Client: What chemical problem does this site on the DUF6894 domain-containing protein from Alphaproteobacteria pose?

Consultant: It combines a strand's polar backbone with aromatic and aliphatic side chains, so a binder must satisfy hydrogen bonds while covering greasy surface. All structures and outcomes here are computed predictions, untested by experiment.

Client: The target is: MPRYYFRLTDGKQVFNNHKGIDLAGPAAAREDAVAFARSLAQGAVMPGFNWSGWLVSITDEHGRQVDEVPIDAVG

The starting nanobody is: EVQLVESGGGLVQPGGSLRLSCAASGRTSSIAFMAWFRQAPGQEREFVAGILLSLDLTLYADSVRGRFTNSRDNSKNTLYLQMNSLRAEDTAVYYCAAVVNPNLNNLKEPNYYDYWGQGTLVTVSS

Co-folded model of the target and the binder:
Amino acid sequence: MPRYYFRLTDGKQVFNNHKGIDLAGPAAAREDAVAFARSLAQGAVMPGFNWSGWLVSITDEHGRQVDEVPIDAVG
Amino acid sequence: EVQLVESGGGLVQPGGSLRLSCAASGRTSSIAFMAWFRQAPGQEREFVAGILLSLDLTLYADSVRGRFTNSRDNSKNTLYLQMNSLRAEDTAVYYCAAVVNPNLNNLKEPNYYDYWGQGTLVTVSS
Repeated sequence: MPRYYFRLTDGKQVFNNHKGIDLAGPAAAREDAVAFARSLAQGAVMPGFNWSGWLVSITDEHGRQVDEVPIDAVG
Repeated sequence: EVQLVESGGGLVQPGGSLRLSCAASGRTSSIAFMAWFRQAPGQEREFVAGILLSLDLTLYADSVRGRFTNSRDNSKNTLYLQMNSLRAEDTAVYYCAAVVNPNLNNLKEPNYYDYWGQGTLVTVSS
């Protein structure tokens, strides 16, 4: 299965998970990113934090950006 | 309360590697972010690397990106800093720090952190 890497970013700082996760394809990766972004917007981590300008970004194992999910668009 | 104890510092040649450990005890499950800072003589404490624990997401200072890696030991409540390709400018006392309620905009500022270890000295010299 292809490996995808999720990043959390405001355009200045980039938080990375260097382990990645194996998923069936870009659509599965987007589903996981949307679920992750929704949990952040709902306050699962850092309740009350203003997510304006923050993105969950998805890259493939070659470093290409596959998708991105604005956190304030899902919640 | 949380106690943080660093270890693993020492003398190493340029290009060498060293692994620092930060053992946490007494900590609550509410600690959300842990970080390494370093301080050379006459310098301010400088953010090196940090990790959002529940999400396993890491932030690195530009000066160490690609050379340093955070990791955790699931069985020992220990955070590691693997330092590779060391340079003379990496010489410093390295501190482990932790914060309960992180603000992602302030993670590089030492005054933001609730708990600090005592430090461990790393010397990179020929």

Numbering is sequential along each chain, and mutations are always the binder's. What does L59R+L104P do?

Consultant: Leu59 touches target Gln13 and Phe15; Leu104 hydrogen-bonds through its backbone to target Gln13 and meets Met46, Phe49, Trp51 and Trp54. The variant underperforms in silico. Arg59 gains a bond to Gln13, but proline, lacking an amide hydrogen, loses one, along with the Trp51 contact, which may offset the gain.

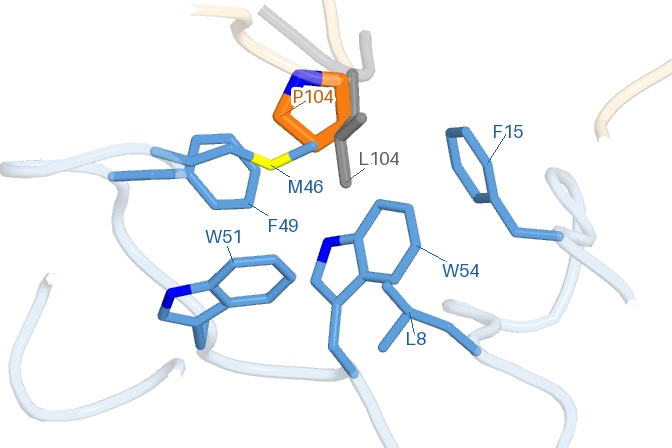
L104P (old side chain gray, new orange) amid target Phe15, Met46, Phe49 and Trp54 (blue). Throughout, dashed lines are the polar contacts of just the one model drawn; a bond that most other predictions lack is treated as absent in the text.

Client: And D56Y+L104N?

Consultant: Asp56 forms a salt bridge with target Lys19, and Leu104 sits in the target's aromatic cluster. This is expected to hurt badly. No reliable pose emerges; losing the charge or putting an amide against greasy surface could be responsible.

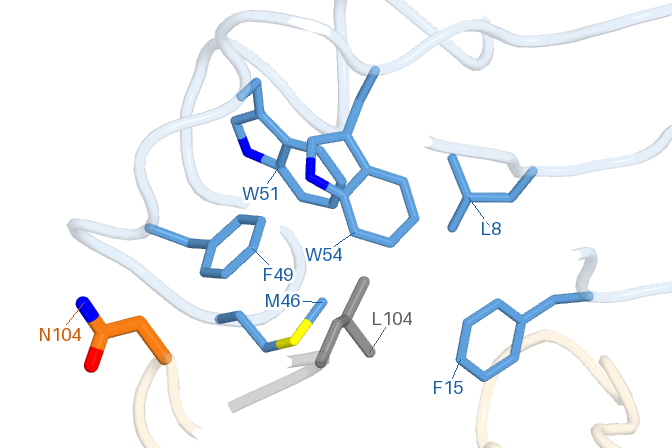
L104N, overlaid on the earlier pose, near target Met46, Phe49, Trp51 and Trp54.

Client: What about L52I+L59R?

Consultant: Both leucines touch target Phe15, and Leu59 also meets Gln13. The variant is predicted to bind more tightly and becomes the current lead. Ile52 additionally reaches target Met46, Arg59 hydrogen-bonds to Gln13, and binder Asp56 gains a backbone bond to target Asn17. Arginine plausibly suits this spot because its long stem preserves packing while its tip bonds.

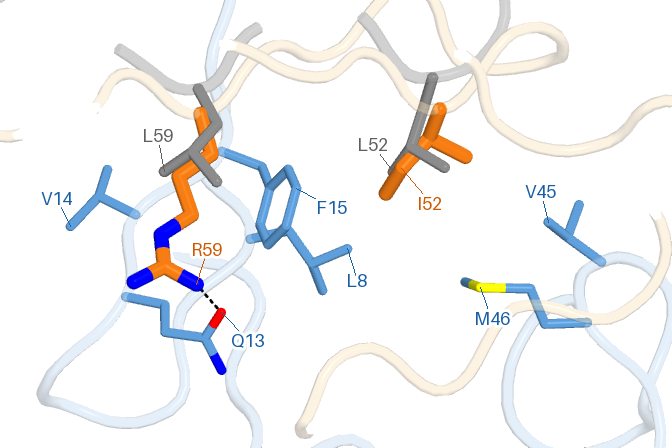
L52I and L59R beside target Gln13, Phe15 and Met46.

Client: How does L55F+R59L fare?

Consultant: Leu55 rests against target Phe36 and Val45, while Arg59 bonds to target Gln13. Predicted binding is weaker. Phe55 keeps both neighbours and makes a backbone bond to target Asn17 as binder Asp56 loses its own. The Gln13 bond also disappears, a possible cause.

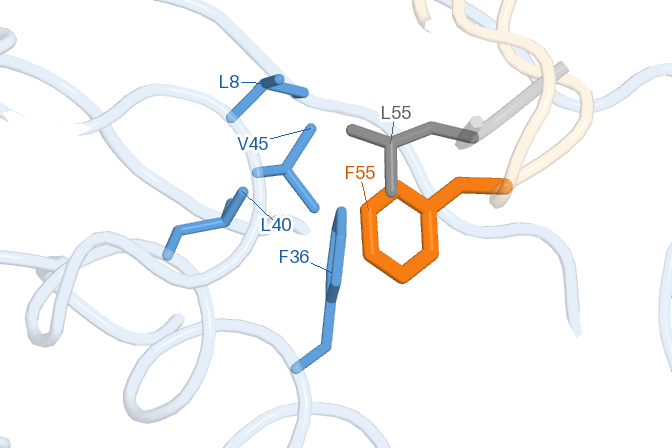
L55F beside target Phe36, Leu40 and Val45.

Client: And L55Y+L57W?

Consultant: Leu55 covers target Phe36 and Val45; Leu57 lies against target Leu8, Phe15, Asn16 and Phe36. The pair is expected to hurt. Tyr55 bonds to target Ser39 and Asn17 but leaves Phe36, while Trp57 keeps leucine's partners and adds Asn17. The rings may displace the loop, since binder Asp56 loses its backbone bond.

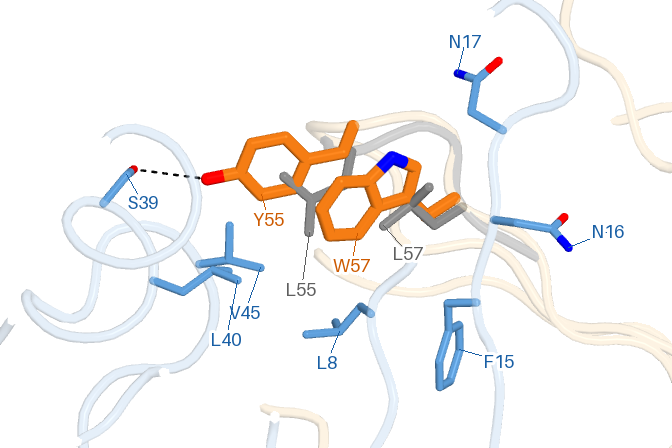
L55Y and L57W among target Phe15, Asn17, Ser39 and Val45.

Client: What happens with S54F+L57I?

Consultant: Ser54 only grazes target Val45, whereas Leu57 nestles among target Leu8, Phe15 and Phe36. This underperforms severely in silico. Without a dependable pose, added bulk at 54 and branching near the backbone at 57 both remain suspects.

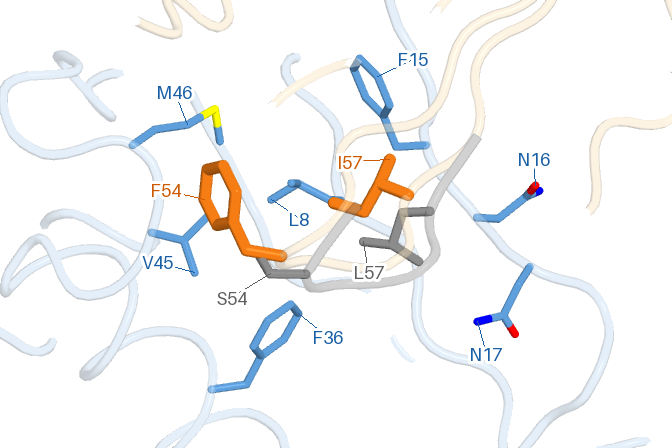
S54F and L57I, overlaid on the earlier pose, near target Phe15, Phe36 and Val45.

Client: And I52L+S54N?

Consultant: Ile52 contacts target Phe15 and Met46, and Ser54 skims target Val45. The variant is predicted to bind more weakly. Leu52 retains both partners and Asn54 finds no lasting one, so the contacts leave this largely unexplained.

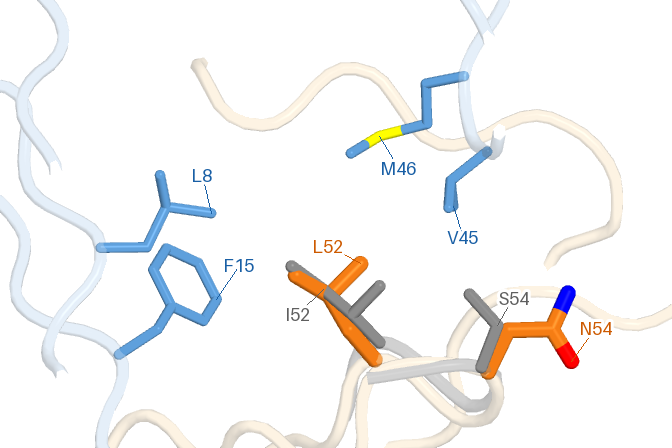
I52L and S54N near target Phe15, Val45 and Met46.

Client: What about T58V+N103Y?

Consultant: Thr58 pairs backbone to backbone with target Asn16, and Asn103 brushes target Phe49. These mutations are expected to hurt greatly. The model cannot place the binder with confidence; the lost hydroxyl or the added ring might be why.

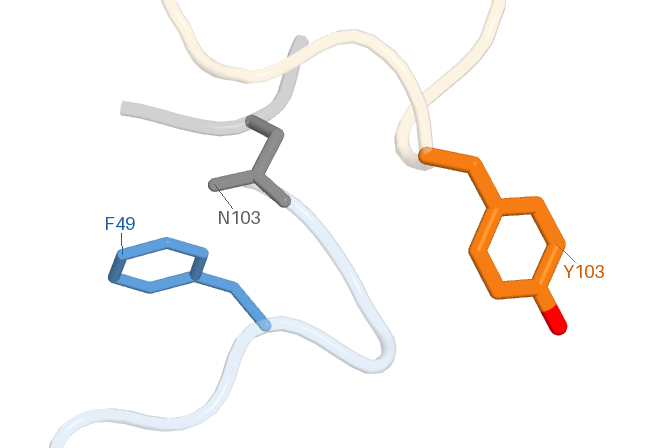
N103Y, overlaid on the earlier pose, near target Phe49.

Client: How about T58S+P102V?

Consultant: Thr58 makes that backbone pairing, and Pro102 touches target Met46. This variant outperforms the current lead in silico and replaces it. Both new residues keep those contacts, while binder Ile52 loses Met46. Contacts don't explain the gain, though the loops may settle more easily.

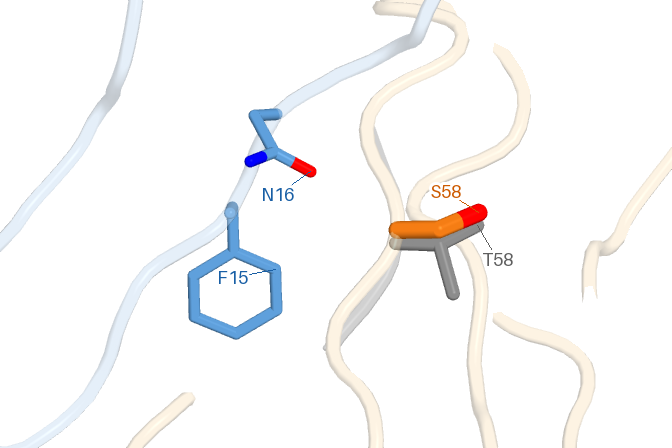
T58S beside target Phe15 and Asn16.

Client: And N105I+L107G?

Consultant: Asn105 lightly touches target Gln13 and Phe49; Leu107 leans on target Phe15. Predicted binding is far weaker, with no trustworthy pose. Glycine has no side chain to cover that ring, a likely cost, although Ile105 may contribute.

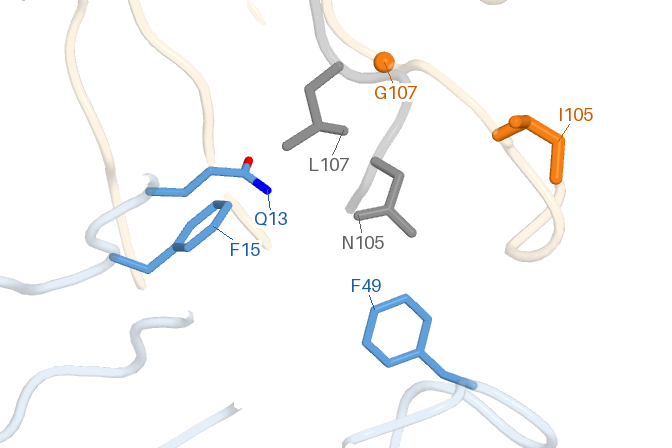
N105I and L107G, overlaid on the earlier pose, near target Gln13, Phe15 and Phe49.

Client: What does L55I+S58Y do?

Consultant: Leu55 meets target Phe36 and Val45, and Ser58 pairs with target Asn16. The variant underperforms in silico. Those contacts survive and Tyr58 adds target His18, but binder Asp56 loses its links to target Asn17 and Lys19, perhaps outweighing the addition.

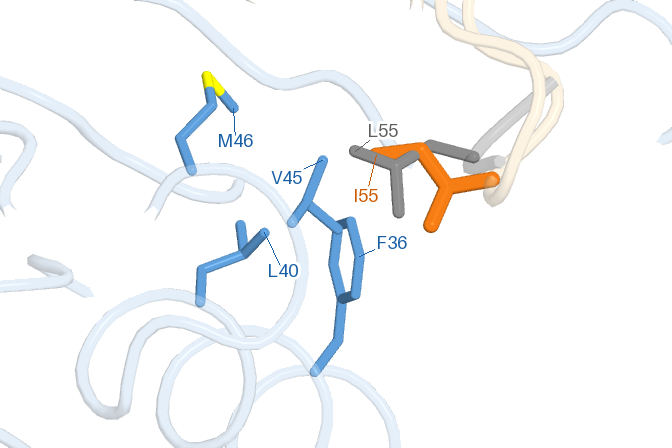
L55I beside target Phe36 and Val45.

Client: And V102L+L107E?

Consultant: Val102 touches target Met46, and Leu107 covers target Phe15. This is expected to hurt substantially. Leu102 keeps its partner, but Glu107 hardly reaches target Gln13 or Phe15. A carboxylate is probably a poor replacement for hydrocarbon against that ring.

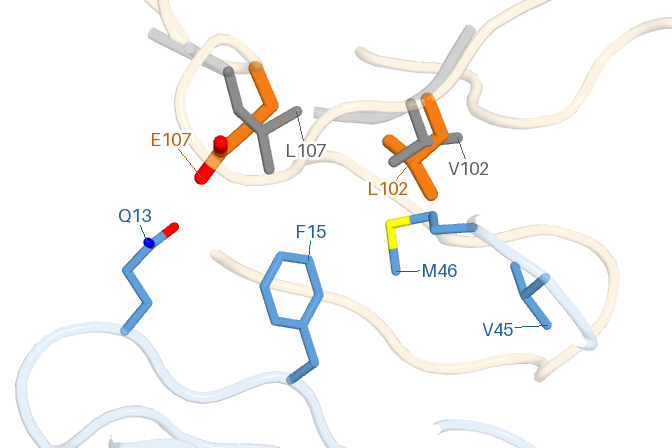
V102L and L107E near target Gln13, Phe15 and Met46.

Client: What about L57M+L104P?

Consultant: Leu57 contacts target Leu8, Phe15, Asn16 and Phe36; Leu104 occupies the aromatic cluster and bonds to target Gln13. The pair is expected to help, and becomes the current lead. Met57 additionally reaches target Arg7, Pro104 gives up target Gln13 and Trp51, and binder Asp56 trades its salt bridge for another bond to target Asn17. Flexible methionine may fit better. Since L104P also appears in a losing variant, its own value is uncertain.

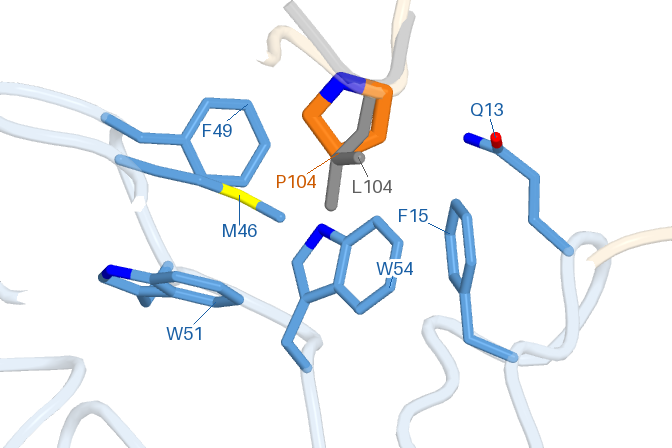
L104P among target Gln13, Phe15, Met46, Phe49 and Trp54.

Client: How does I52Y+S54V fare?

Consultant: Ile52 rests on target Phe15, with Ser54 at the fringe of target Val45. It underperforms by a wide margin in silico. Tyr52 spreads across target Leu8, Phe15, Phe36 and Leu40, and Val54 meets Phe36, yet binder Asp56 loses both bonds to target Asn17. The extra packing seems to come at the expense of polar alignment.

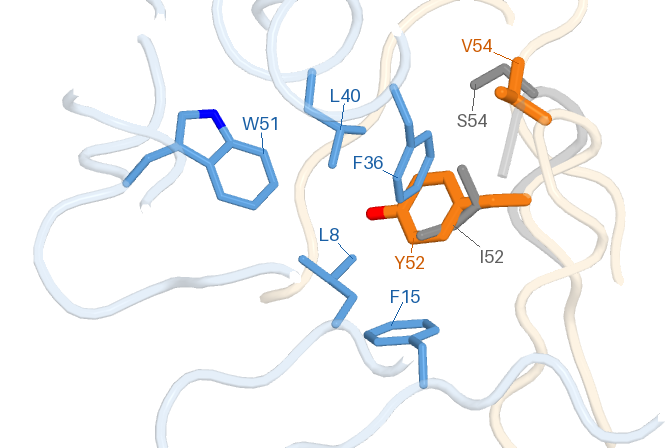
I52Y and S54V, with the old binder overlaid on the new pose, near target Leu8, Phe15, Phe36 and Leu40.

Client: And R59F+P104V?

Consultant: Arg59 bonds to target Gln13 and lies along Phe15; Pro104 contacts the aromatic cluster. The variant is predicted to bind much more weakly, and its placement is unresolved. Phenylalanine cannot supply arginine's hydrogen bond, and valine may loosen the loop.

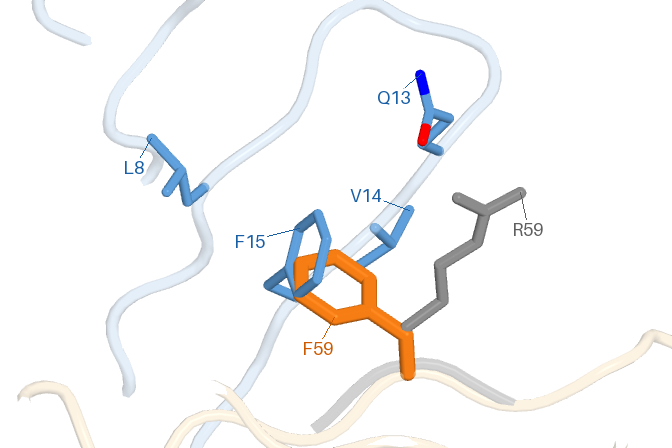
R59F, overlaid on the earlier pose, near target Gln13 and Phe15.

Client: What happens with F33I+L107K?

Consultant: Phe33 just grazes target Phe15, which Leu107 covers. These are expected to hurt severely. No convincing pose results; charge at 107 is again a suspect, though binder Phe33 might also support the loops.

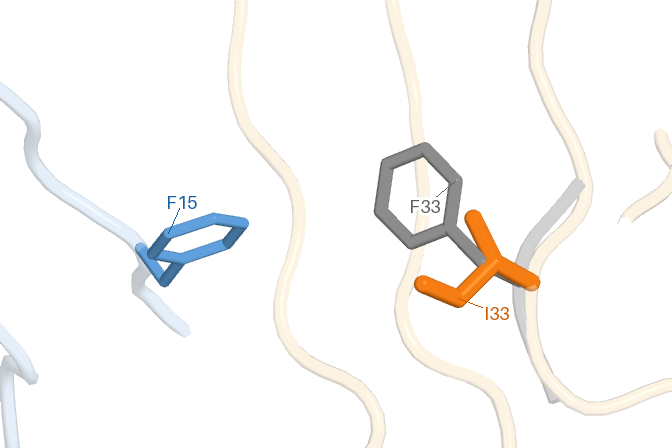
F33I, overlaid on the earlier pose, near target Phe15.

Client: And S54K+M57L?

Consultant: Ser54 skims target Val45, while Met57 spans target Arg7, Leu8, Phe15, Asn16 and Phe36. This underperforms in silico. Lys54 settles against Val45, and Leu57 exchanges target Arg7 for Asn17. That fits a preference for methionine, without excluding a cost from lysine.

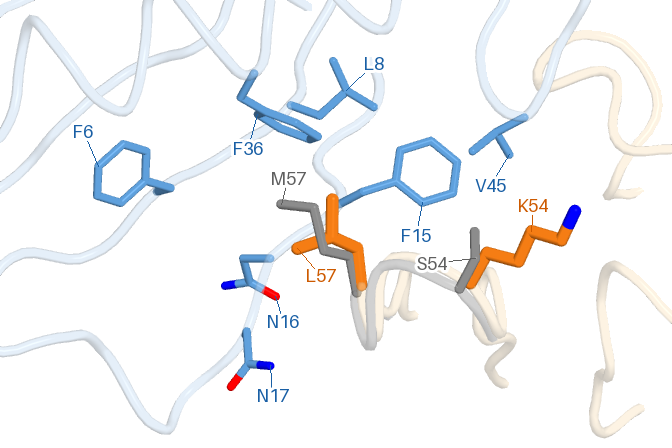
S54K and M57L among target Leu8, Phe15, Asn17, Phe36 and Val45.

Client: What about R59N+L107R?

Consultant: Arg59 and Leu107 both touch target Phe15, and Arg59 bonds to target Gln13. Far weaker binding is predicted, with no credible pose. Shortening one side chain and charging the other probably leaves the ring poorly covered.

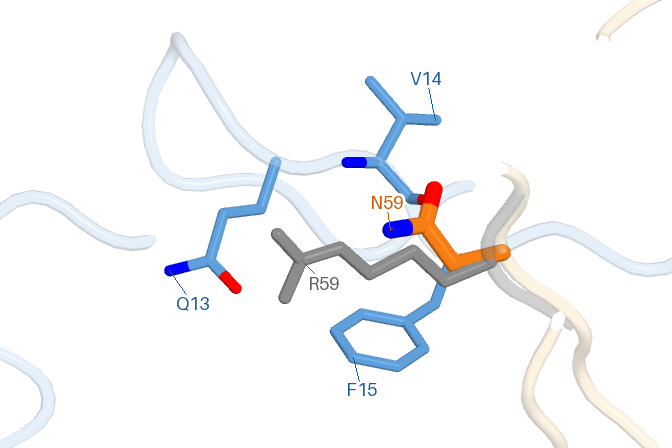
R59N, overlaid on the earlier pose, near target Gln13, Val14 and Phe15.

Client: Which design is best overall?

Consultant: The one carrying L52I+L57M+T58S+L59R+P102V+L104P, which far outperforms the start in silico and has a confidently modelled interface.

Its sequence is: EVQLVESGGGLVQPGGSLRLSCAASGRTSSIAFMAWFRQAPGQEREFVAGIILSLDMSRYADSVRGRFTNSRDNSKNTLYLQMNSLRAEDTAVYYCAAVVNVNPNNLKEPNYYDYWGQGTLVTVSS

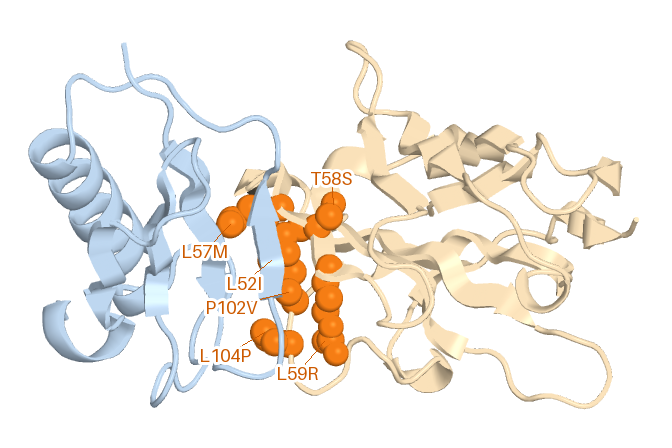
The final complex, with the target pale blue, the binder pale orange and mutated side chains as orange spheres.

Client: So what does this target want from a binder?

Consultant: The predictions favor surrounding target Phe15 with hydrocarbon, supplied by binder Ile52, Met57, Pro104, Leu107 and the stem of Arg59, whose tip bonds to target Gln13. In CDR2, Leu55 covers target Phe36 and Val45, while Asp56 and Ser58 hydrogen-bond to the target strand at Asn17 and Asn16. In CDR3, compact nonpolar Val102 and Pro104 meet target Met46, with the proline also reaching Phe49 and Trp54.

They disfavor charge or glycine at binder position 107, aromatic rings in CDR2, enlarging Ser54 and replacing Arg59. Every mutation comes paired, so these preferences are inferences. Broadly, they favor moderate side chains that preserve the strand's hydrogen bonds over bulky ones that simply touch more surface.